Nanobody replacements at the surface of a Eubacteriales amino acid-binding protein

The surface covered by this nanobody was a stretch of beta strands and adjoining loops on an amino acid-binding protein from Eubacteriales, with hydrophobic side chains lying near charged ones. All structures and binding outcomes here were computed from models, not measured.

Target sequence: MIAQISIFAENRKGAMRKLTDVLGNAGIDIIALVTNDSAEFGIVRMIVSDPALAEKRLAQSGYMVHKDLVMAVDLEDRPGGLNRLLASIDESNTNIDYLYISYDRALSVPIAVIHSGDLEELEQCLKNQGYHVRSTGNFI

Starting nanobody: QVQLQESGGGLVQPGGSLRLSCAASGTNLGLIFMGWYRQAPGKERELVASISDNGKTIYAESVEGRFTISRDNVKNTLYLQMNSLKPEDTAMYYCRDIFRSSWGQGTQVTVSS

Numbering runs sequentially along each chain, without an antibody scheme. Every replacement was in the nanobody, and each candidate was built on and compared with the template, meaning the best design up to that point.

The first candidate was F99W/S101E, both in CDR3. F99 lay against target S6, I7, F8, I43, M64, V65 and H66, with a backbone hydrogen bond to R45, while S101 hydrogen-bonded to target D97. The computed verdict on F99W/S101E: probably a far better binder. W99 kept much the same footprint, and E101 formed a salt bridge with target R45 and touched Y98. A broader ring and a complementary charge could both have helped, though their effects were not separated. This became the template.

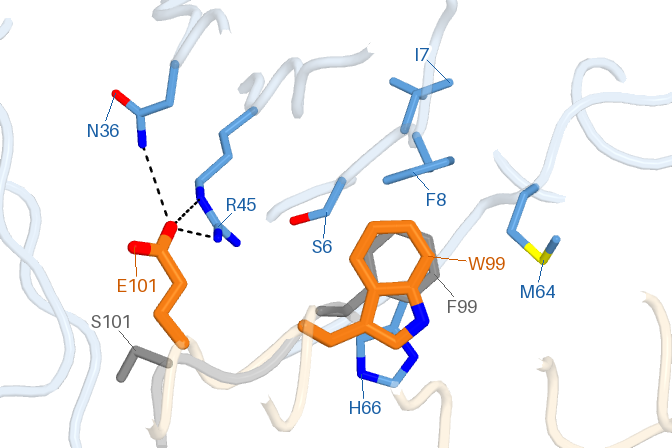
F99W/S101E near target F8, R45, M64 and H66, with old side chains gray, new ones orange and target residues blue. Dashes in these pictures mark polar contacts in a single prediction; only those that persist from model to model count as bonds in the text.

Next came K56G/W99K. K56, in CDR2, only grazed target G62 and M64, whereas W99 covered the patch around F8 and M64. The predicted affinity conferred by K56G/W99K trailed the template's by a wide margin. No reliable bound arrangement emerged. Trading a buried aromatic ring for a flexible, charged chain seems the likelier cause, but the glycine may have contributed.

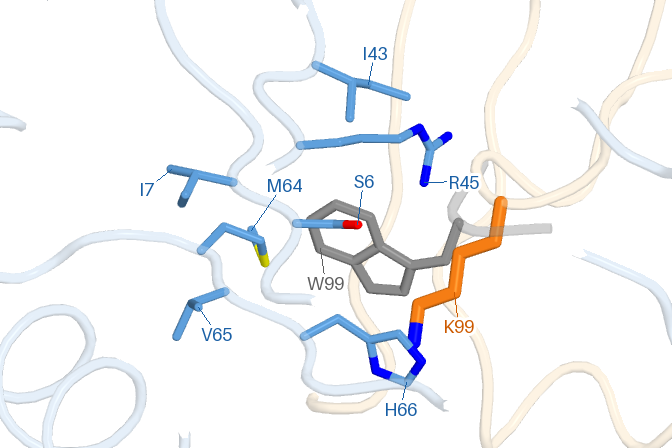
W99K laid onto the template's pose, near target I43, R45, M64 and H66.

K56R changed only that lysine at the fringe of target G62 and M64. Introducing it gave an improvement in predicted binding. R56 hydrogen-bonded to the backbone of G62 and rested on M64. Arginine's longer reach and flat, donor-rich tip probably suited this loop better than lysine's amine did. K56R was carried forward.

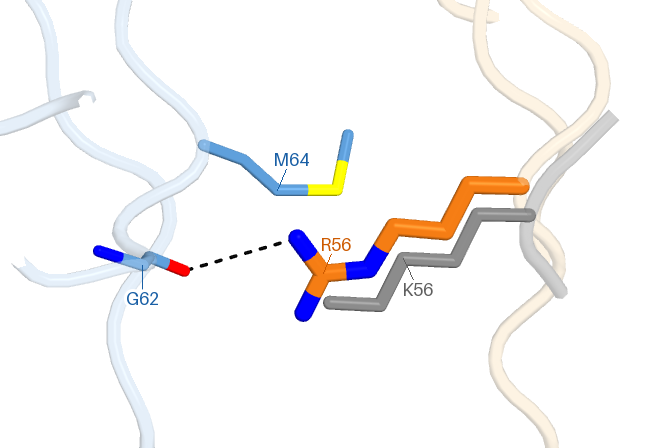
K56R beside target G62 and M64.

R56F then exchanged the arginine, with its hold on target G62 and M64, for an aromatic ring. The models' reading of R56F: probably a worse binder. F56 found no lasting contact with the target. Phenylalanine has no side-chain hydrogen-bond donor, which suggests that this position needed polar reach more than hydrophobic bulk.

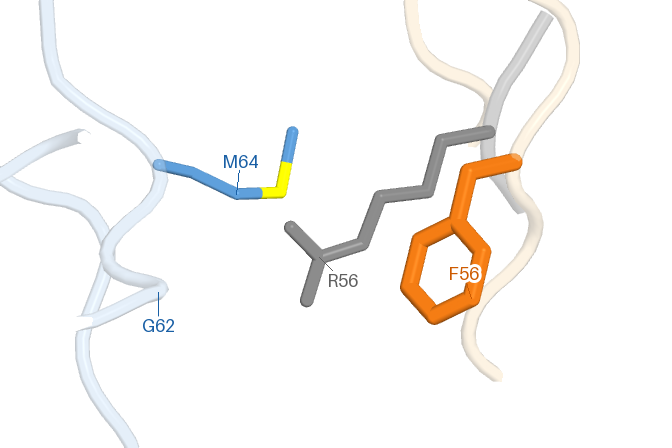
R56F with target G62 and M64.

W99Y/R100Y altered adjacent CDR3 residues. W99 filled the target's hydrophobic patch, and R100 made a salt bridge with target D97. The affinity expected from W99Y/R100Y fell far short of the template's. The complex could not be modelled with confidence. Tyrosine at 99 might have pushed a hydroxyl into nonpolar surroundings, and tyrosine at 100 gave up the charge, so either could have been responsible.

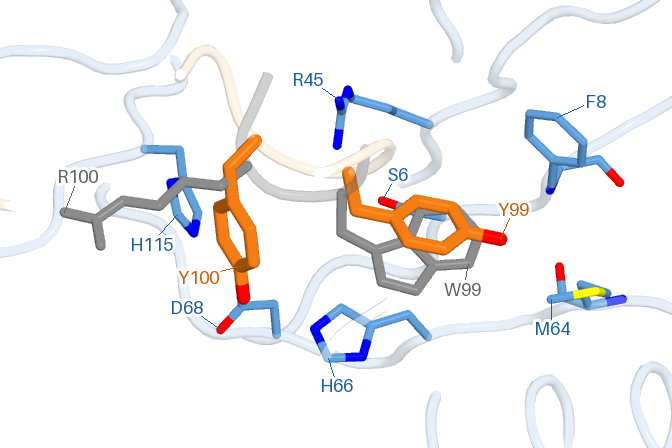
W99Y/R100Y overlaid on the template's pose, with target F8, R45, M64, D68 and H115.

F33M/S102R paired a CDR1 replacement with one in CDR3. F33 sat on target F8 and M64, and S102 brushed target D97. Introducing the pair produced no real shift in predicted binding. M33 kept both hydrophobic partners. R102 formed a salt bridge with D97, but the binder's R100 switched from D97 to target D68, and its E101 packed less against R45. The new charge may simply have reshuffled interactions. The template stayed as it was.

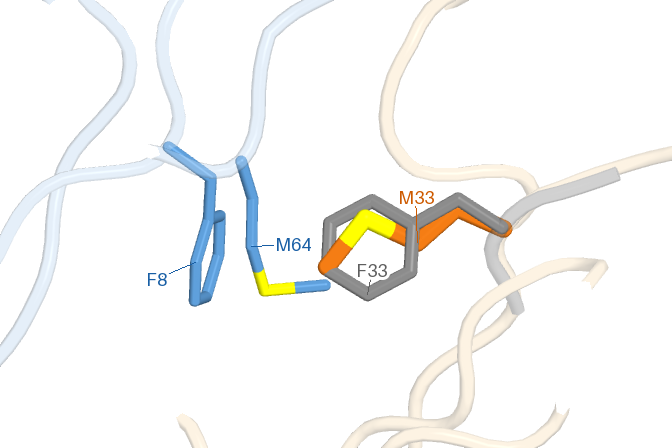
F33M against target F8 and M64.

F33L put a leucine in place of the same ring over target F8 and M64. The computed assessment of F33L: probably a weaker binder. L33 still touched both residues, and the binder even gained contacts from I58 to M64 and from E101 to I43. The contacts therefore did not explain the decline, although a smaller side chain may have filled the space less snugly.

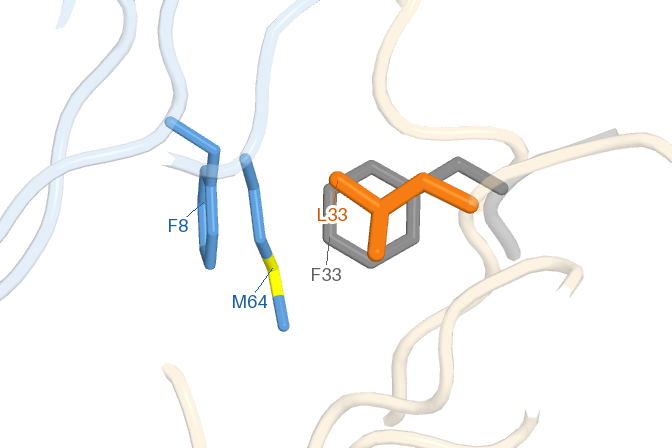
F33L next to target F8 and M64.

In F33D/I58V, the outgoing residues were F33, on target F8 and M64, and I58 of CDR2, on target F8 and F41. The modelled affinity conferred by F33D/I58V was below the template's. V58 kept its partners, but D33 reached only M64. The binder's R56 also came off M64, I98 came off I43, and R100 lost its salt bridge. A carboxylate beside a hydrophobic patch was a plausible liability, though the shorter valine could have shared the blame.

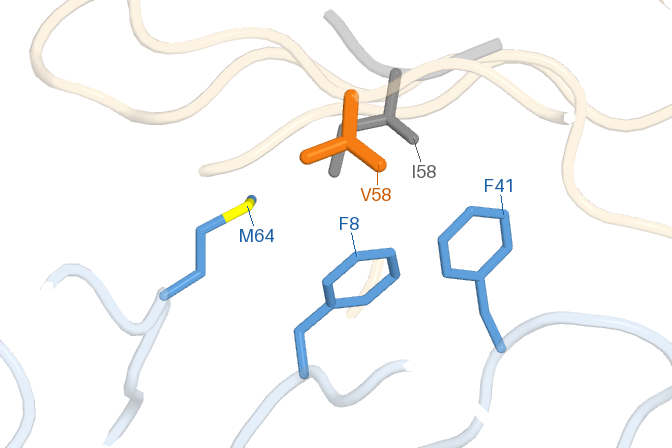
I58V near target F8, F41 and M64.

S50I enlarged a CDR2 serine that had only skimmed target F8. Introducing it brought a steep decline in predicted binding. I50 did settle against F8, but the binder's F33 and I98 both lost that ring, and I98 lost target I43 too. The branched side chain apparently won its contact by displacing its neighbors.

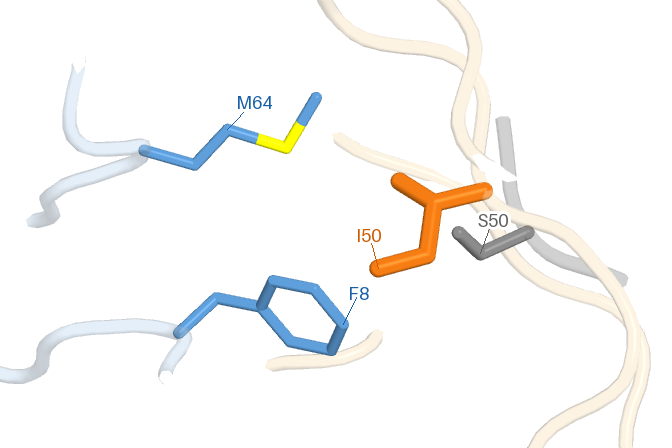
S50I beside target F8 and M64.

W99Y/E101A returned to CDR3, where W99 covered the hydrophobic patch and E101 engaged target N36, R45 and Y98 through a hydrogen bond, a salt bridge and packing. The prediction for W99Y/E101A: probably a far worse binder. No dependable pose was found. Alanine could not replace the glutamate's polar interactions. Tyrosine at 99 had now appeared in two poor candidates, but each had another replacement, so it remained only a suspect.

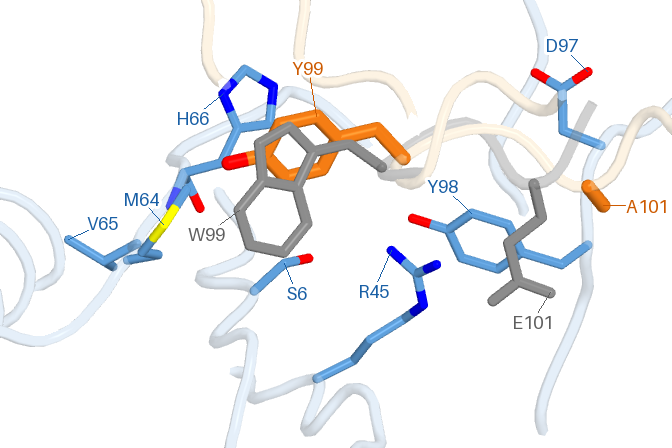
W99Y/E101A placed on the template's pose, among target S6, R45, M64, H66 and Y98.

F33L/I58F moved the aromatic ring from one position to another. F33 had contacted target F8 and M64, and I58 had contacted F8 and F41. The computed affinity conferred by F33L/I58F lagged far behind the template's. L33 kept its partners, but F58 touched only F41, and the binder's R100 lost its salt bridge to D97. Since F33L alone had cost less, the extra loss pointed to I58F, perhaps because its rigid ring could not fit against F8.

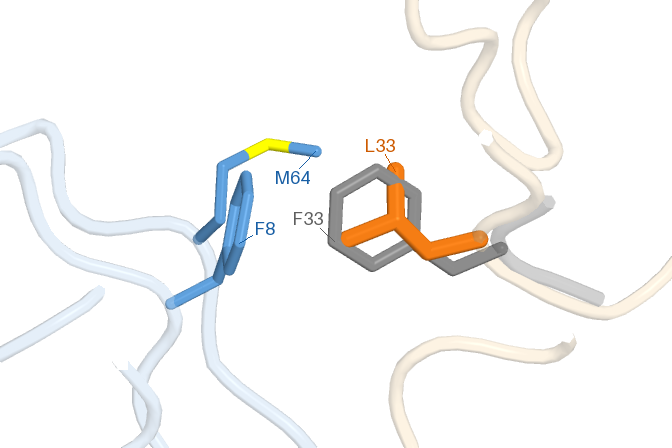
F33L with target F8 and M64.

S52R/E101F replaced a CDR2 serine resting on target M64 and the glutamate that met target N36, R45 and Y98. Introducing both led to a large drop in expected binding. The models did not settle on a credible complex. Phenylalanine removed the negative charge facing R45, and arginine may have been too large beside M64, but neither was tested alone.

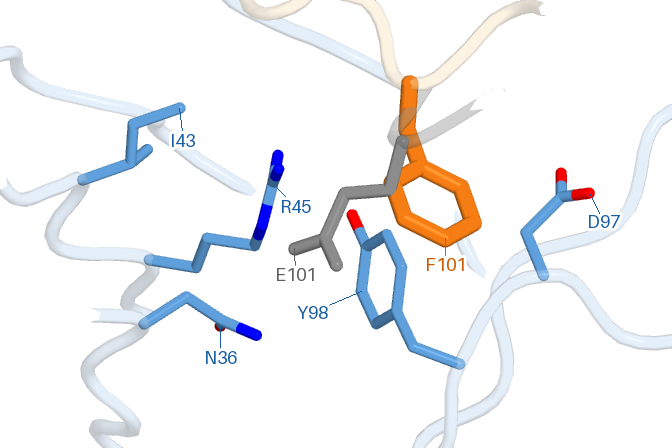
E101F near target N36, I43, R45, D97 and Y98.

F33L/S50N changed two residues around target F8. F33 lay on both F8 and M64, while S50 made only glancing contact with F8. The modelled verdict on F33L/S50N: probably a better binder. L33 and N50 each packed against F8 and M64, and the contacts from binder I58 to M64 and E101 to I43 appeared, as they had with F33L alone. Because leucine by itself had been unfavorable, asparagine made the difference in this setting, possibly by filling room that the ring had vacated. Whether S50N would help alongside F33 was not tested. Both replacements entered the template.

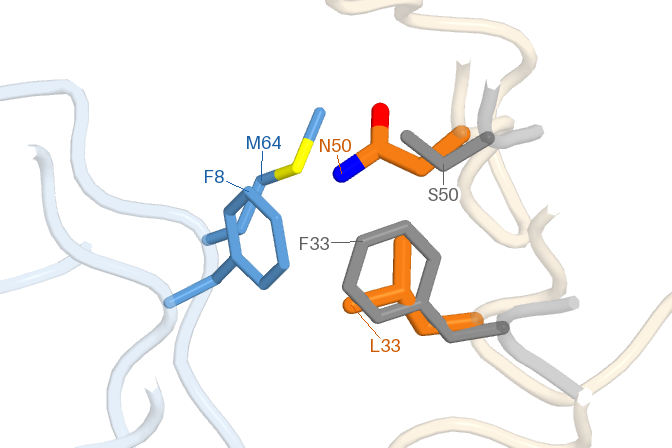
F33L/S50N against target F8 and M64.

N50R lengthened the side chain now tucked against target F8 and M64. The predicted affinity conferred by N50R was far lower than the template's. No trustworthy pose remained. Together with the isoleucine result, this suggested a tight space that accepted a compact amide but not a long, charged chain.

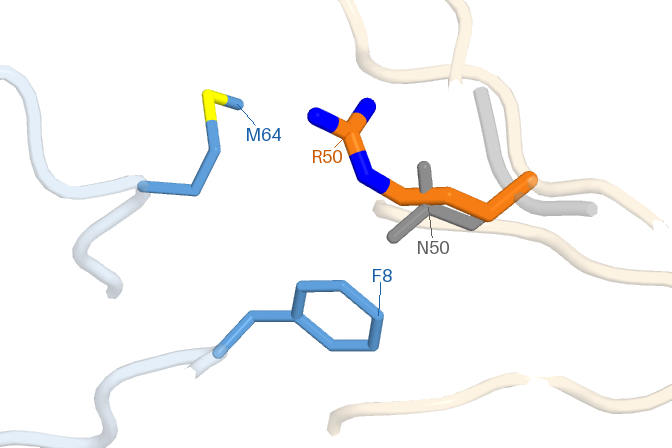
N50R beside target F8 and M64.

I58F/R96W placed aromatic residues in CDR2 and CDR3. I58 spanned target F8, F41 and M64, and R96 scarcely reached target I43. Introducing the pair caused a sharp decline in computed binding. Its bound arrangement was too uncertain to read contacts from. Crowding would fit the earlier I58F result, although the tryptophan might also have disturbed CDR3.

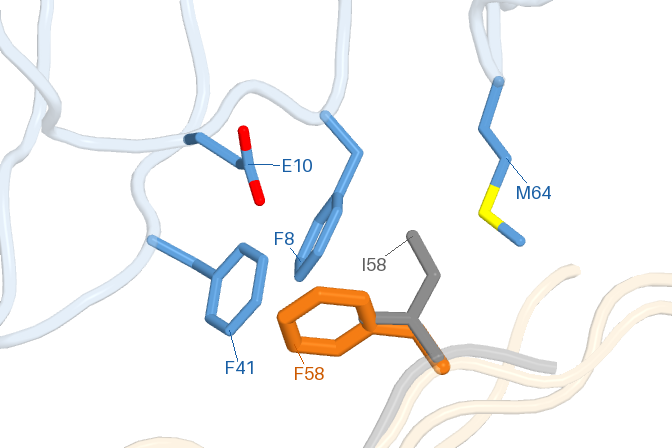
I58F superimposed on the template's pose, near target F8, E10, F41 and M64.

I98S shortened a CDR3 residue that leaned on target F8 and I43. The models' call on I98S: probably a much worse binder. S98 made a backbone hydrogen bond to target R45 but lost both hydrophobic contacts, and the binder's L33 and N50 slipped off M64. The isoleucine probably helped seat the whole cluster, and the new hydrogen bond did not appear to compensate.

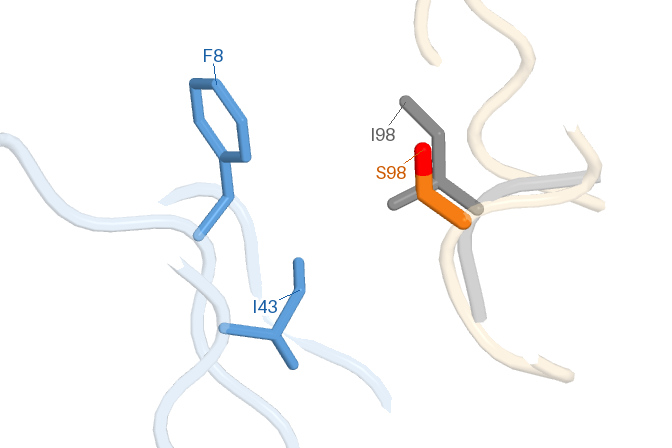
I98S with target F8 and I43.

The best design overall was F33L/S50N/K56R/F99W/S101E. It was predicted to bind far better than the starting nanobody, with moderate confidence in the modelled interface.

Final sequence: QVQLQESGGGLVQPGGSLRLSCAASGTNLGLILMGWYRQAPGKERELVANISDNGRTIYAESVEGRFTISRDNVKNTLYLQMNSLKPEDTAMYYCRDIWRESWGQGTQVTVSS

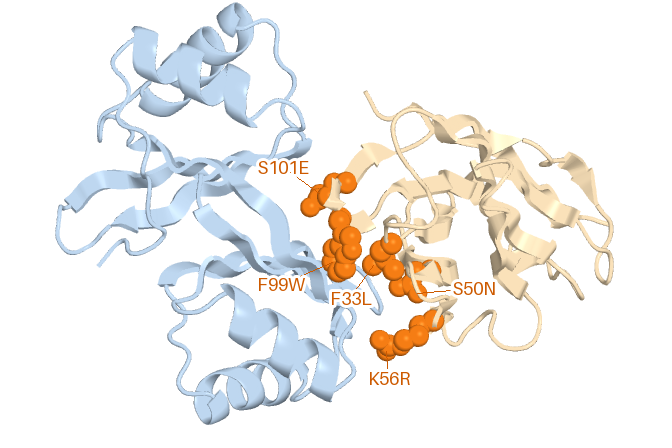
The whole final complex, with the target pale blue, the nanobody pale orange and side chains that differ from the start as orange spheres.

For this target, the predictions favored close hydrophobic packing around its F8 and M64, with polar partners at the edges. On the binder, that meant tryptophan at 99 across the strands, isoleucine at 98 against F8 and I43, and isoleucine at 58 with framework L47 against F8 and F41. Positions 33 and 50 were best treated together, with leucine and asparagine the preferred pair. At the edges, the models favored arginine at 56 for the backbone of target G62 and glutamate at 101 for target R45 and N36, although W99 and E101 were only ever gained together. Binder R100 also stayed in contact with target D97.

The clearest things to avoid, according to the predictions, were isoleucine or arginine at 50, phenylalanine at 56 or 58, and serine at 98. Candidates that put a charge at 33 or 99, used tyrosine at 99, or removed the glutamate at 101 also fared poorly, though always in combination with another replacement.